# Reading a nanobody interface with an actinomycete carrier domain

The starting design is a 124-residue nanobody (VHH) modelled against a largely helical surface of a carrier domain-containing protein from Actinomycetes. Nothing here rests on binding measurements: every structure and outcome is a prediction.

Target sequence: MNTGSEETVQRRIREFLEDRIKTNIVVDKDLFASGLVNSMFAMELVVHLEQEFGIAIVGGDLKLDNFRTVERMTSLVCRLRDAPVTDHD

Starting design: QVQLVESGGGMVQPGGSLRLSCAASGFTISSYSMSWVRRAPGKGPEWVSTIDGSGGSTSYADSVKGRFTISRDNAKNTLYLQMNSLKPEDTALYYCTALPSYDGSSKYLQEFYWGQGTQVTVSS

Numbering is sequential along each chain rather than by an antibody scheme. Residues belong to the binder unless marked as the target's.

Binder residues S35, V37, W47, T97 and W114 surround target M43, while framework residues V37, P45 and W47 cover target V47. In CDR1, S33 hydrogen-bonds to target S39, and in CDR2, T50 and D52 lie against target M40. CDR3 spreads further: L99 meets target S39 and A42, Y102 reaches target F32, L64 and R68, and F112 rests on target M43, V46 and L62.

Each round mutates the running best, initially this design.

## Round 1: S57M, K107R

After S57M and K107R, the interface is predicted to be about as stable as before, so neither is kept. In CDR2, methionine turns a glancing contact with target M40 into real packing, while in CDR3, arginine loses the lysine's faint touch on target L64. An added contact does not guarantee a gain.

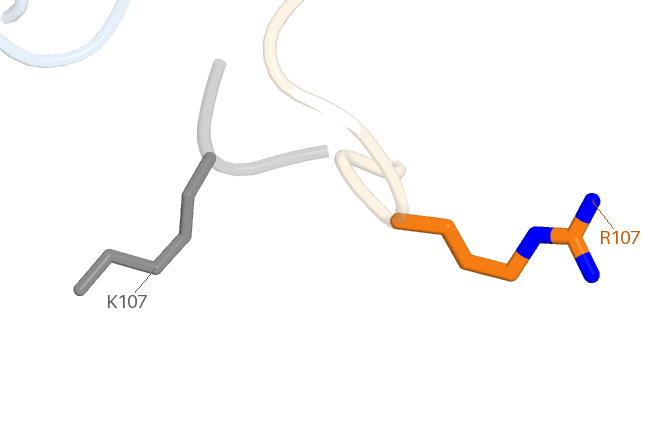
K107R, with the old binder laid onto the new pose, the old side chain gray and the new one orange; target residues, blue in close-ups, are too distant to draw here. Throughout, dashed lines are the polar contacts of just the one model drawn; the text counts only contacts that most of the models share.

## Round 2: S33Q

S33Q gives a binder expected to be looser than the running best, and is dropped. Serine hydrogen-bonds to and lies against target S39, whereas the glutamine variant cannot be placed reliably. Glutamine can also form hydrogen bonds, but may be too long for so close a partner.

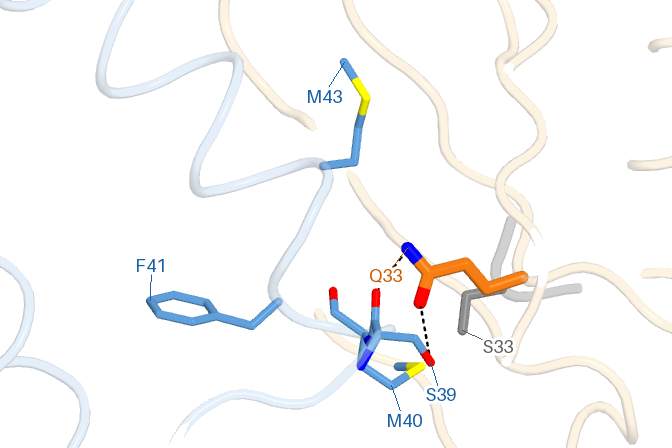
S33Q with target S39, M40, F41 and M43.

## Round 3: S33M, S35N, L99I

The S33M, S35N, L99I variant is predicted to bind far more weakly than the running best, which stands. The original residues contact target S39, A42 and M43, and the variant has no dependable pose. Enlarging two CDR1 serines and shifting the branch point at 99 may crowd this patch, though no single mutation can be blamed.

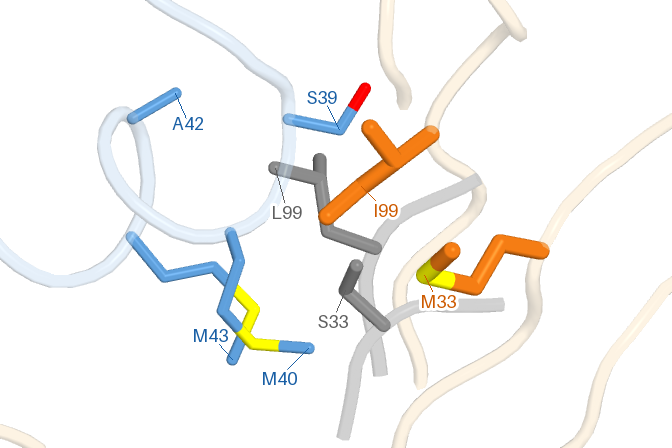
L99I and S33M with target S39, M40, A42 and M43.

## Round 4: S33T, I51V, F112I

The binder bearing S33T, I51V and F112I is modelled to engage the target more tightly, and becomes the running best. T33 gives up the hydrogen bond to target S39 but packs against both target S39 and M40. Position 51 in CDR2 still only grazes target M40. I112 trades the ring's contacts with target M43 and V46 for target L64, and keeps target L62, adding a backbone-to-backbone hydrogen bond to it. Y102 loses its hydrogen bond to target R68. A smaller side chain at 112 may let the backbones approach, but the three mutations share the credit.

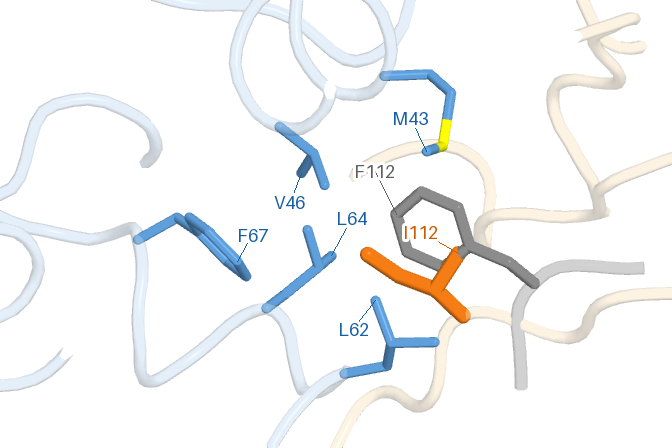
F112I with target M43, V46, L62, L64 and F67.

## Round 5: S57W, P100D

Together, S57W and P100D are predicted to harm binding, and are discarded. Tryptophan merely brushes target M40, as serine does. At 100 in CDR3, aspartate stays near target S39 but loses a light touch on target L64. These small changes explain little; losing proline's rigidity may matter.

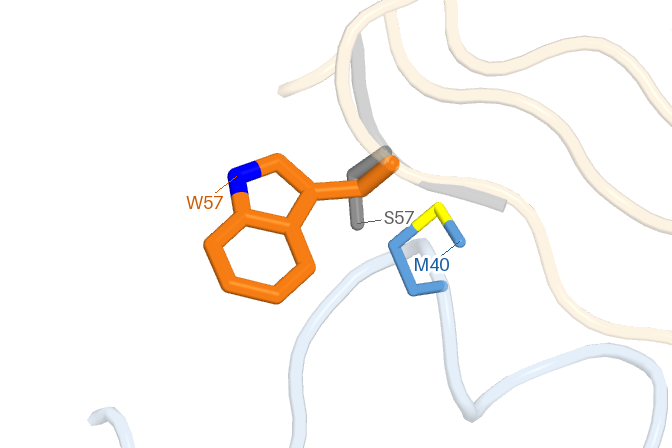
S57W with target M40.

## Round 6: D52L, Y102R, E111R

After D52L, Y102R and E111R, the computed interface is far less stable, and the running best stands. Beforehand, D52 rests on target M40, E111 skims target L62, and Y102 covers target F32 and A33, with a backbone hydrogen bond to target S39. The variant's placement is uncertain. Losing an aromatic ring and shifting sharply toward positive charge are both possible causes.

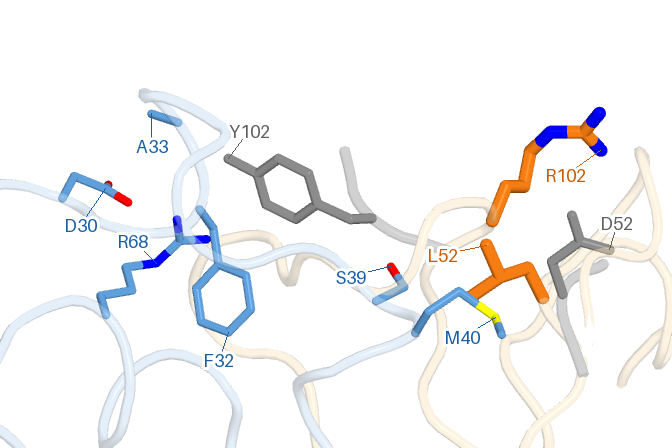
Y102R and D52L, laid onto the earlier design's pose, with target D30, F32, A33, S39, M40 and R68.

## Round 7: S101L, G104Y

S101L and G104Y leave predicted binding on par with the running best, and are not kept. Position 101 grazes target S39 either way, and Y104 just reaches target A33, where glycine has no lasting contact. These CDR3 positions seem peripheral enough to tolerate bulk without profiting from it.

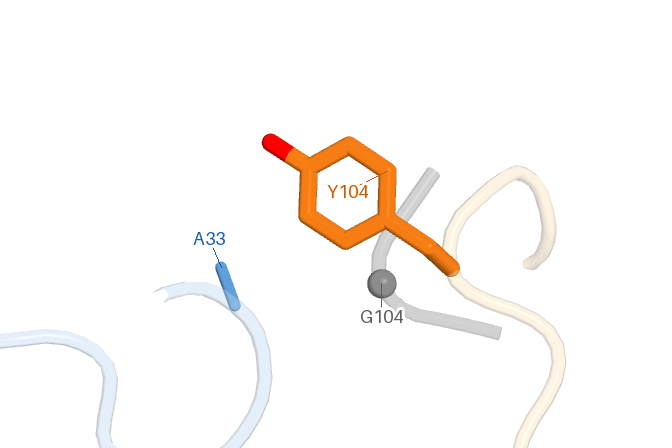
G104Y with target A33.

## Round 8: L99R, L109W

Set against the running best, the L99R, L109W variant is a far weaker binder in the prediction, and is rejected. L99 lies against target S39 and L64, and L109 against target K63; their replacements have no trustworthy pose. Burying a charge at 99 could be costly, although the bulky tryptophan may contribute.

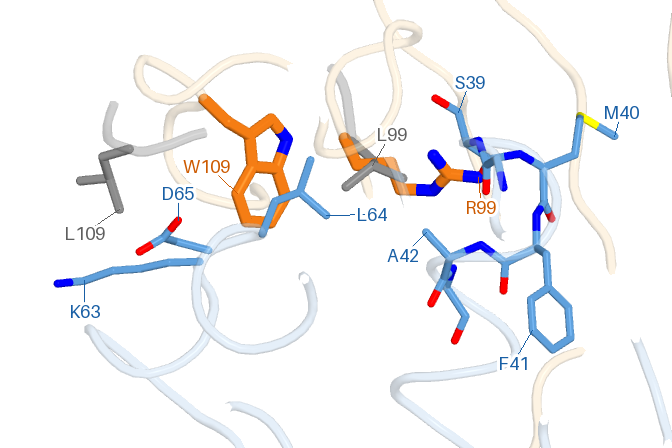
L109W and L99R, laid onto the earlier design's pose, with target N38 to M43 and K63 to D65.

## Round 9: Q110Y

The binder bearing Q110Y is expected to engage the target about as tightly as the running best, which stays. In CDR3, a backbone-to-backbone hydrogen bond with target L64 gives way to faint contacts with target G59 and L62. The contacts do not explain why this loss is tolerated.

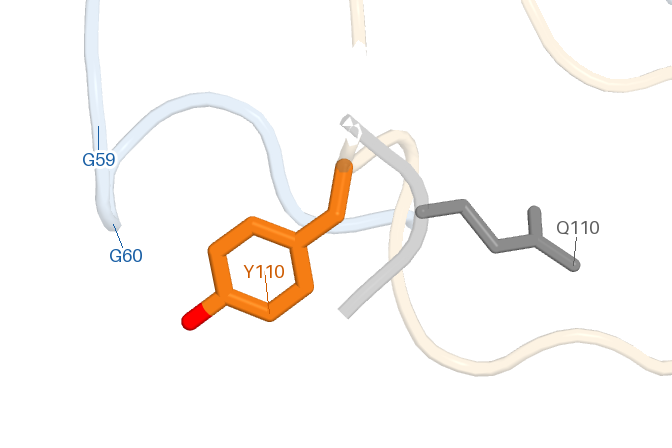
Q110Y, with the old binder laid onto the new pose, beside target G59 and G60.

## Round 10: S35E

S35E is predicted to be highly detrimental to binding, and is dropped. Serine sits against target M43, and with glutamate no reliable pose emerges. This lone mutation suggests that the cluster around that methionine cannot house a long, charged side chain, which is costly to strip of water.

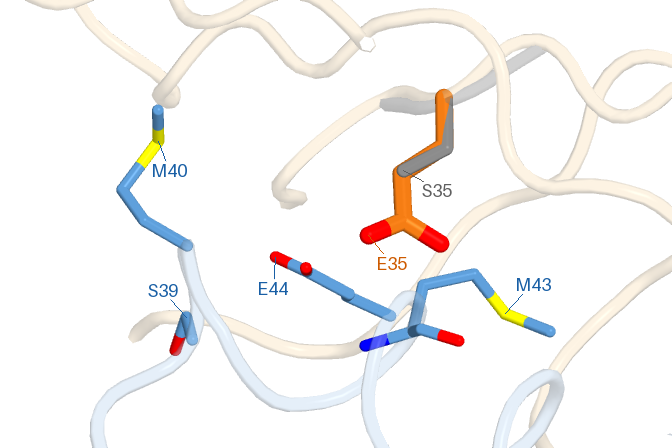
S35E, laid onto the earlier design's pose, with target S39, M40, M43 and E44.

## Round 11: S35P, V51I, I112F

After S35P, V51I and I112F, the modelled interface is far less stable, so none is kept. In the running best, S35 meets target M43, V51 brushes target M40, and I112 holds target L62 and L64; the variant's pose is unresolved. Two mutations restore starting residues, casting suspicion on proline, which lacks the backbone NH that a β-strand uses for pairing. Its effect is not isolated, however.

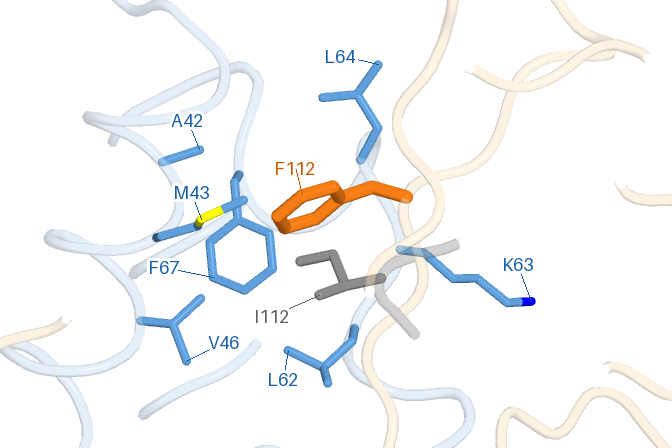
I112F with target A42, M43, V46, L62, K63, L64 and F67.

## Round 12: T58S, L109D

T58S and L109D give a binder predicted to be tighter, and both are carried forward. Position 58 in CDR2 remains at the fringe of target M40. At 109, leucine's packing against target K63 becomes a slight touch. Aspartate may suit this spot through attraction to the lysine and easier hydration, but no salt bridge is seen and neither mutation is tested alone.

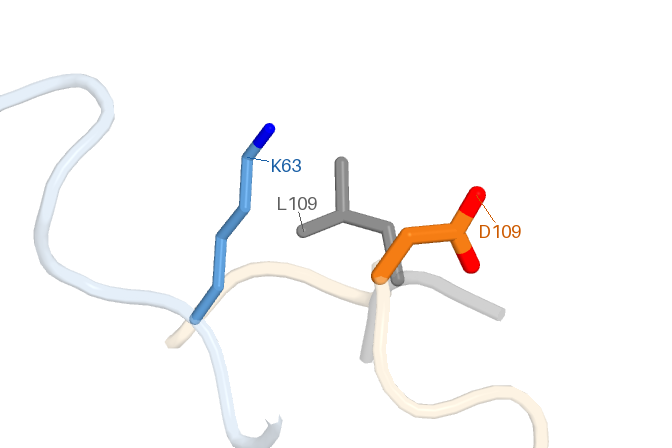
L109D with target K63.

## Round 13: I112M

The I112M variant is computed to be a weaker binder than the running best, and is set aside. Methionine preserves the packing and backbone hydrogen bond with target L62 but loses target F67. Target L64 also loses P100's packing and Q110's backbone hydrogen bond. A flexible chain may brace CDR3 less well than β-branched isoleucine.

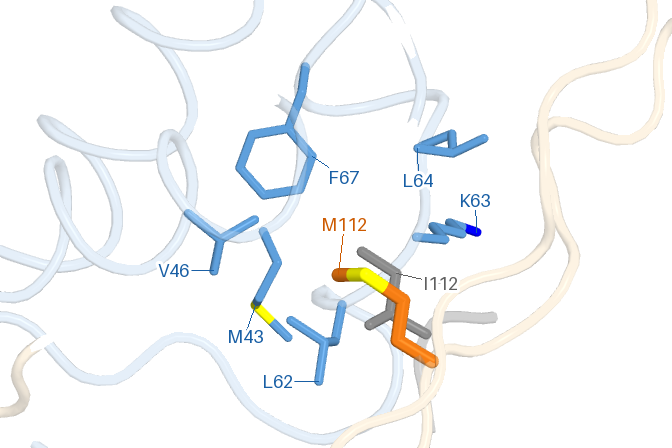
I112M with target M43, V46, L62, K63, L64 and F67.

## Round 14: I112L

The binder bearing I112L is predicted to engage the target less tightly, so isoleucine stays. Leucine retains both interactions with target L62 and adds target M43, K63 and L64, yet loses target F67, while P100 again leaves target L64. Since the two residues are isomers, shape appears to matter beyond size.

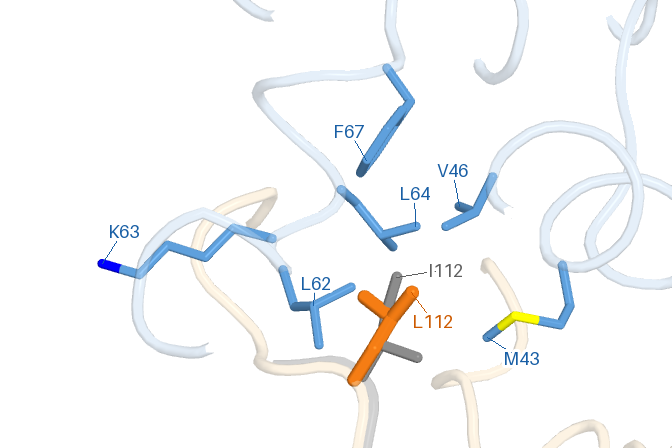
I112L with target M43, V46, L62, K63, L64 and F67.

## Round 15: Y102G, I112F

Y102G with I112F is expected to impair binding, and the pair is dropped. Glycine forfeits the packing against target F32 and A33 and the backbone hydrogen bond to target S39. F112 keeps its hold on target L62 and exchanges target F67 for M43, V46 and L64. T33 gains a hydrogen bond to target S39 and V37 reaches target M43, but P100 parts from target L64. Either the missing tyrosine ring or the altered shape at 112 could outweigh the gains.

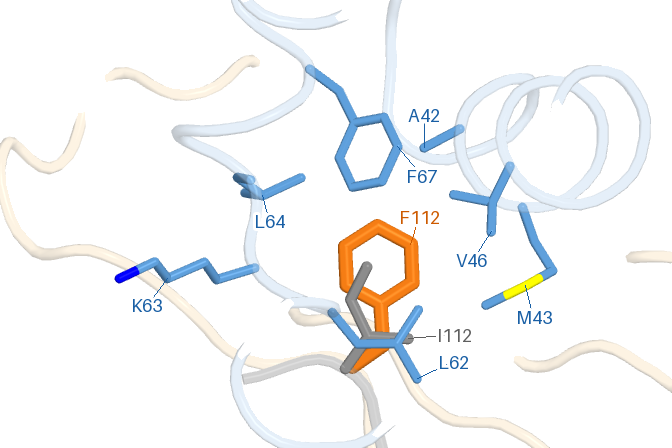
I112F with target A42, M43, V46, L62, K63, L64 and F67.

## Round 16: K107F

After K107F, the interface is predicted to be far more stable, making this the running best. Lysine has no persistent target contact, whereas phenylalanine settles against target F32 and L64. Covering this hydrophobic patch plausibly drives the gain.

Elsewhere, T33 gains a hydrogen bond to target S39, V37 meets target M43, and E111 meets target L62. In exchange, L99 leaves target M43, I112 leaves target F67, and Y102 loses its backbone hydrogen bond to target S39.

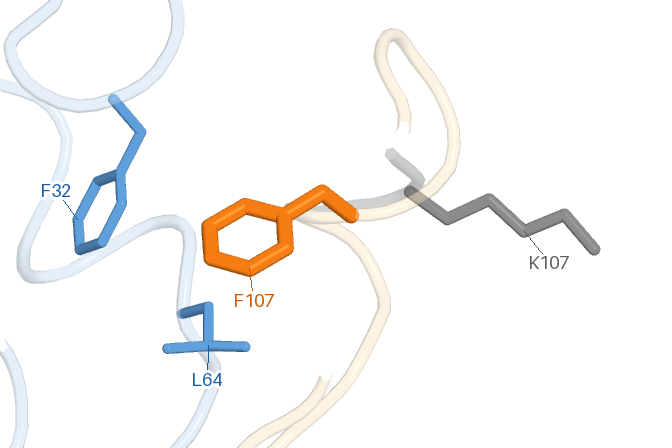
K107F with target F32 and L64.

## Round 17: V51I, F107Y, Q110F

V51I, F107Y and Q110F yield a binder modelled as far looser than the running best, and are discarded. Position 51 still skims target M40, but Y107 loses steady contact with the target. F110 spreads over target F32, L62, K63, L64 and F67, without the backbone hydrogen bond to target L64. L99 and P100 leave target L64 as Y108 reaches it, and Y102 trades target A33 for a backbone hydrogen bond to target S39. F110 may displace residue 107, or the tyrosine hydroxyl may fit the nonpolar patch poorly; this round cannot separate the two.

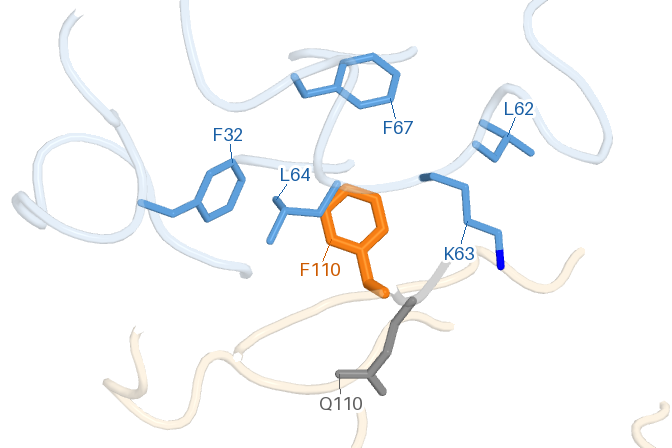
Q110F with target F32, L62, K63, L64 and F67.

## Round 18: T33N, D52R, Y108E

The T33N, D52R, Y108E variant is predicted to be a far weaker binder, and is rejected. Beforehand, T33 hydrogen-bonds to target S39 and D52 grazes target M40. Y108 lies against target D30, F32, D65 and R68, hydrogen-bonding to target D30 and, backbone to backbone, to target D65. The variant cannot be positioned with confidence. Glutamate near two target aspartates may be repelled, though the other mutations could also hurt.

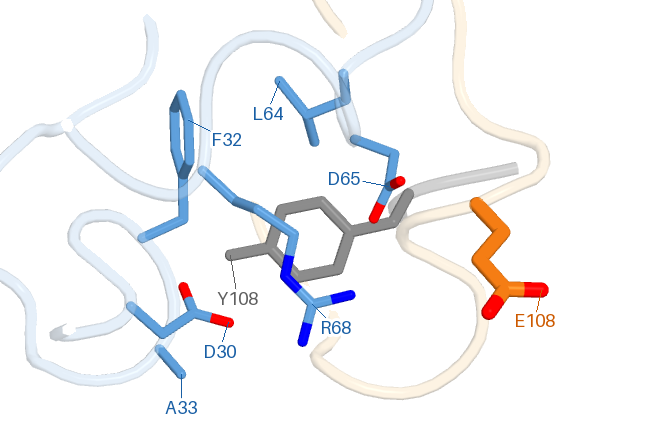
Y108E with target D30, F32, A33, L64, D65 and R68.

## The final design

The overall best comes from round 16 and carries S33T, I51V, T58S, K107F, L109D and F112I. It is predicted to bind far better than the start, with a confidently modelled interface.

Final design: QVQLVESGGGMVQPGGSLRLSCAASGFTISSYTMSWVRRAPGKGPEWVSTVDGSGGSSSYADSVKGRFTISRDNAKNTLYLQMNSLKPEDTALYYCTALPSYDGSSFYDQEIYWGQGTQVTVSS

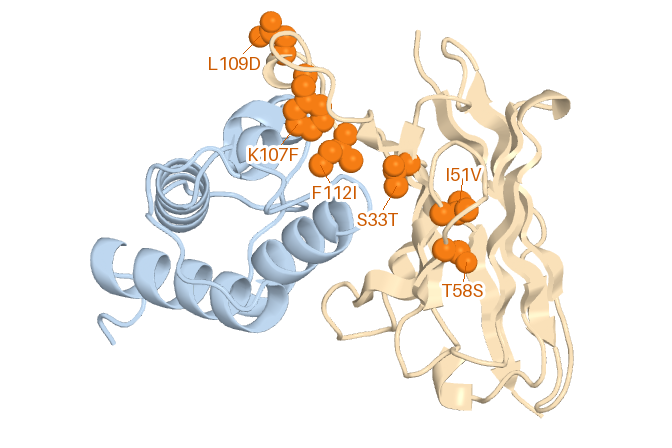
The whole final complex, with the target pale blue, the binder pale orange and side chains that differ from the start as orange spheres.

## What this target wants from a binder

The predictions favor covering two hydrophobic patches. Around target M43 and V47, they favor a small S35 among V37, P45, W47, T97 and W114, with a short hydroxyl-bearing residue at 33 beside target S39. Around target F32 and L64, they favor nonpolar L99 and P100 and aromatic rings at 102, 107 and 108. Phenylalanine at 107 is the clearest single gain, and Y108 adds hydrogen bonds at the polar rim.

Between the patches, position 112 pairs its backbone with target L62, and isoleucine fares better there than methionine or leucine. Aspartate at 109, near target K63, is favored in combination with S58.

The changes to avoid are glutamine at 33 and glutamate at 35. On the less certain evidence of combined mutations, the same goes for proline at 35, charges at 99, 100, 102 or 108, and Y107 paired with F110. Extra bulk at peripheral positions 57, 101 and 104 brings no predicted benefit in the combinations tried.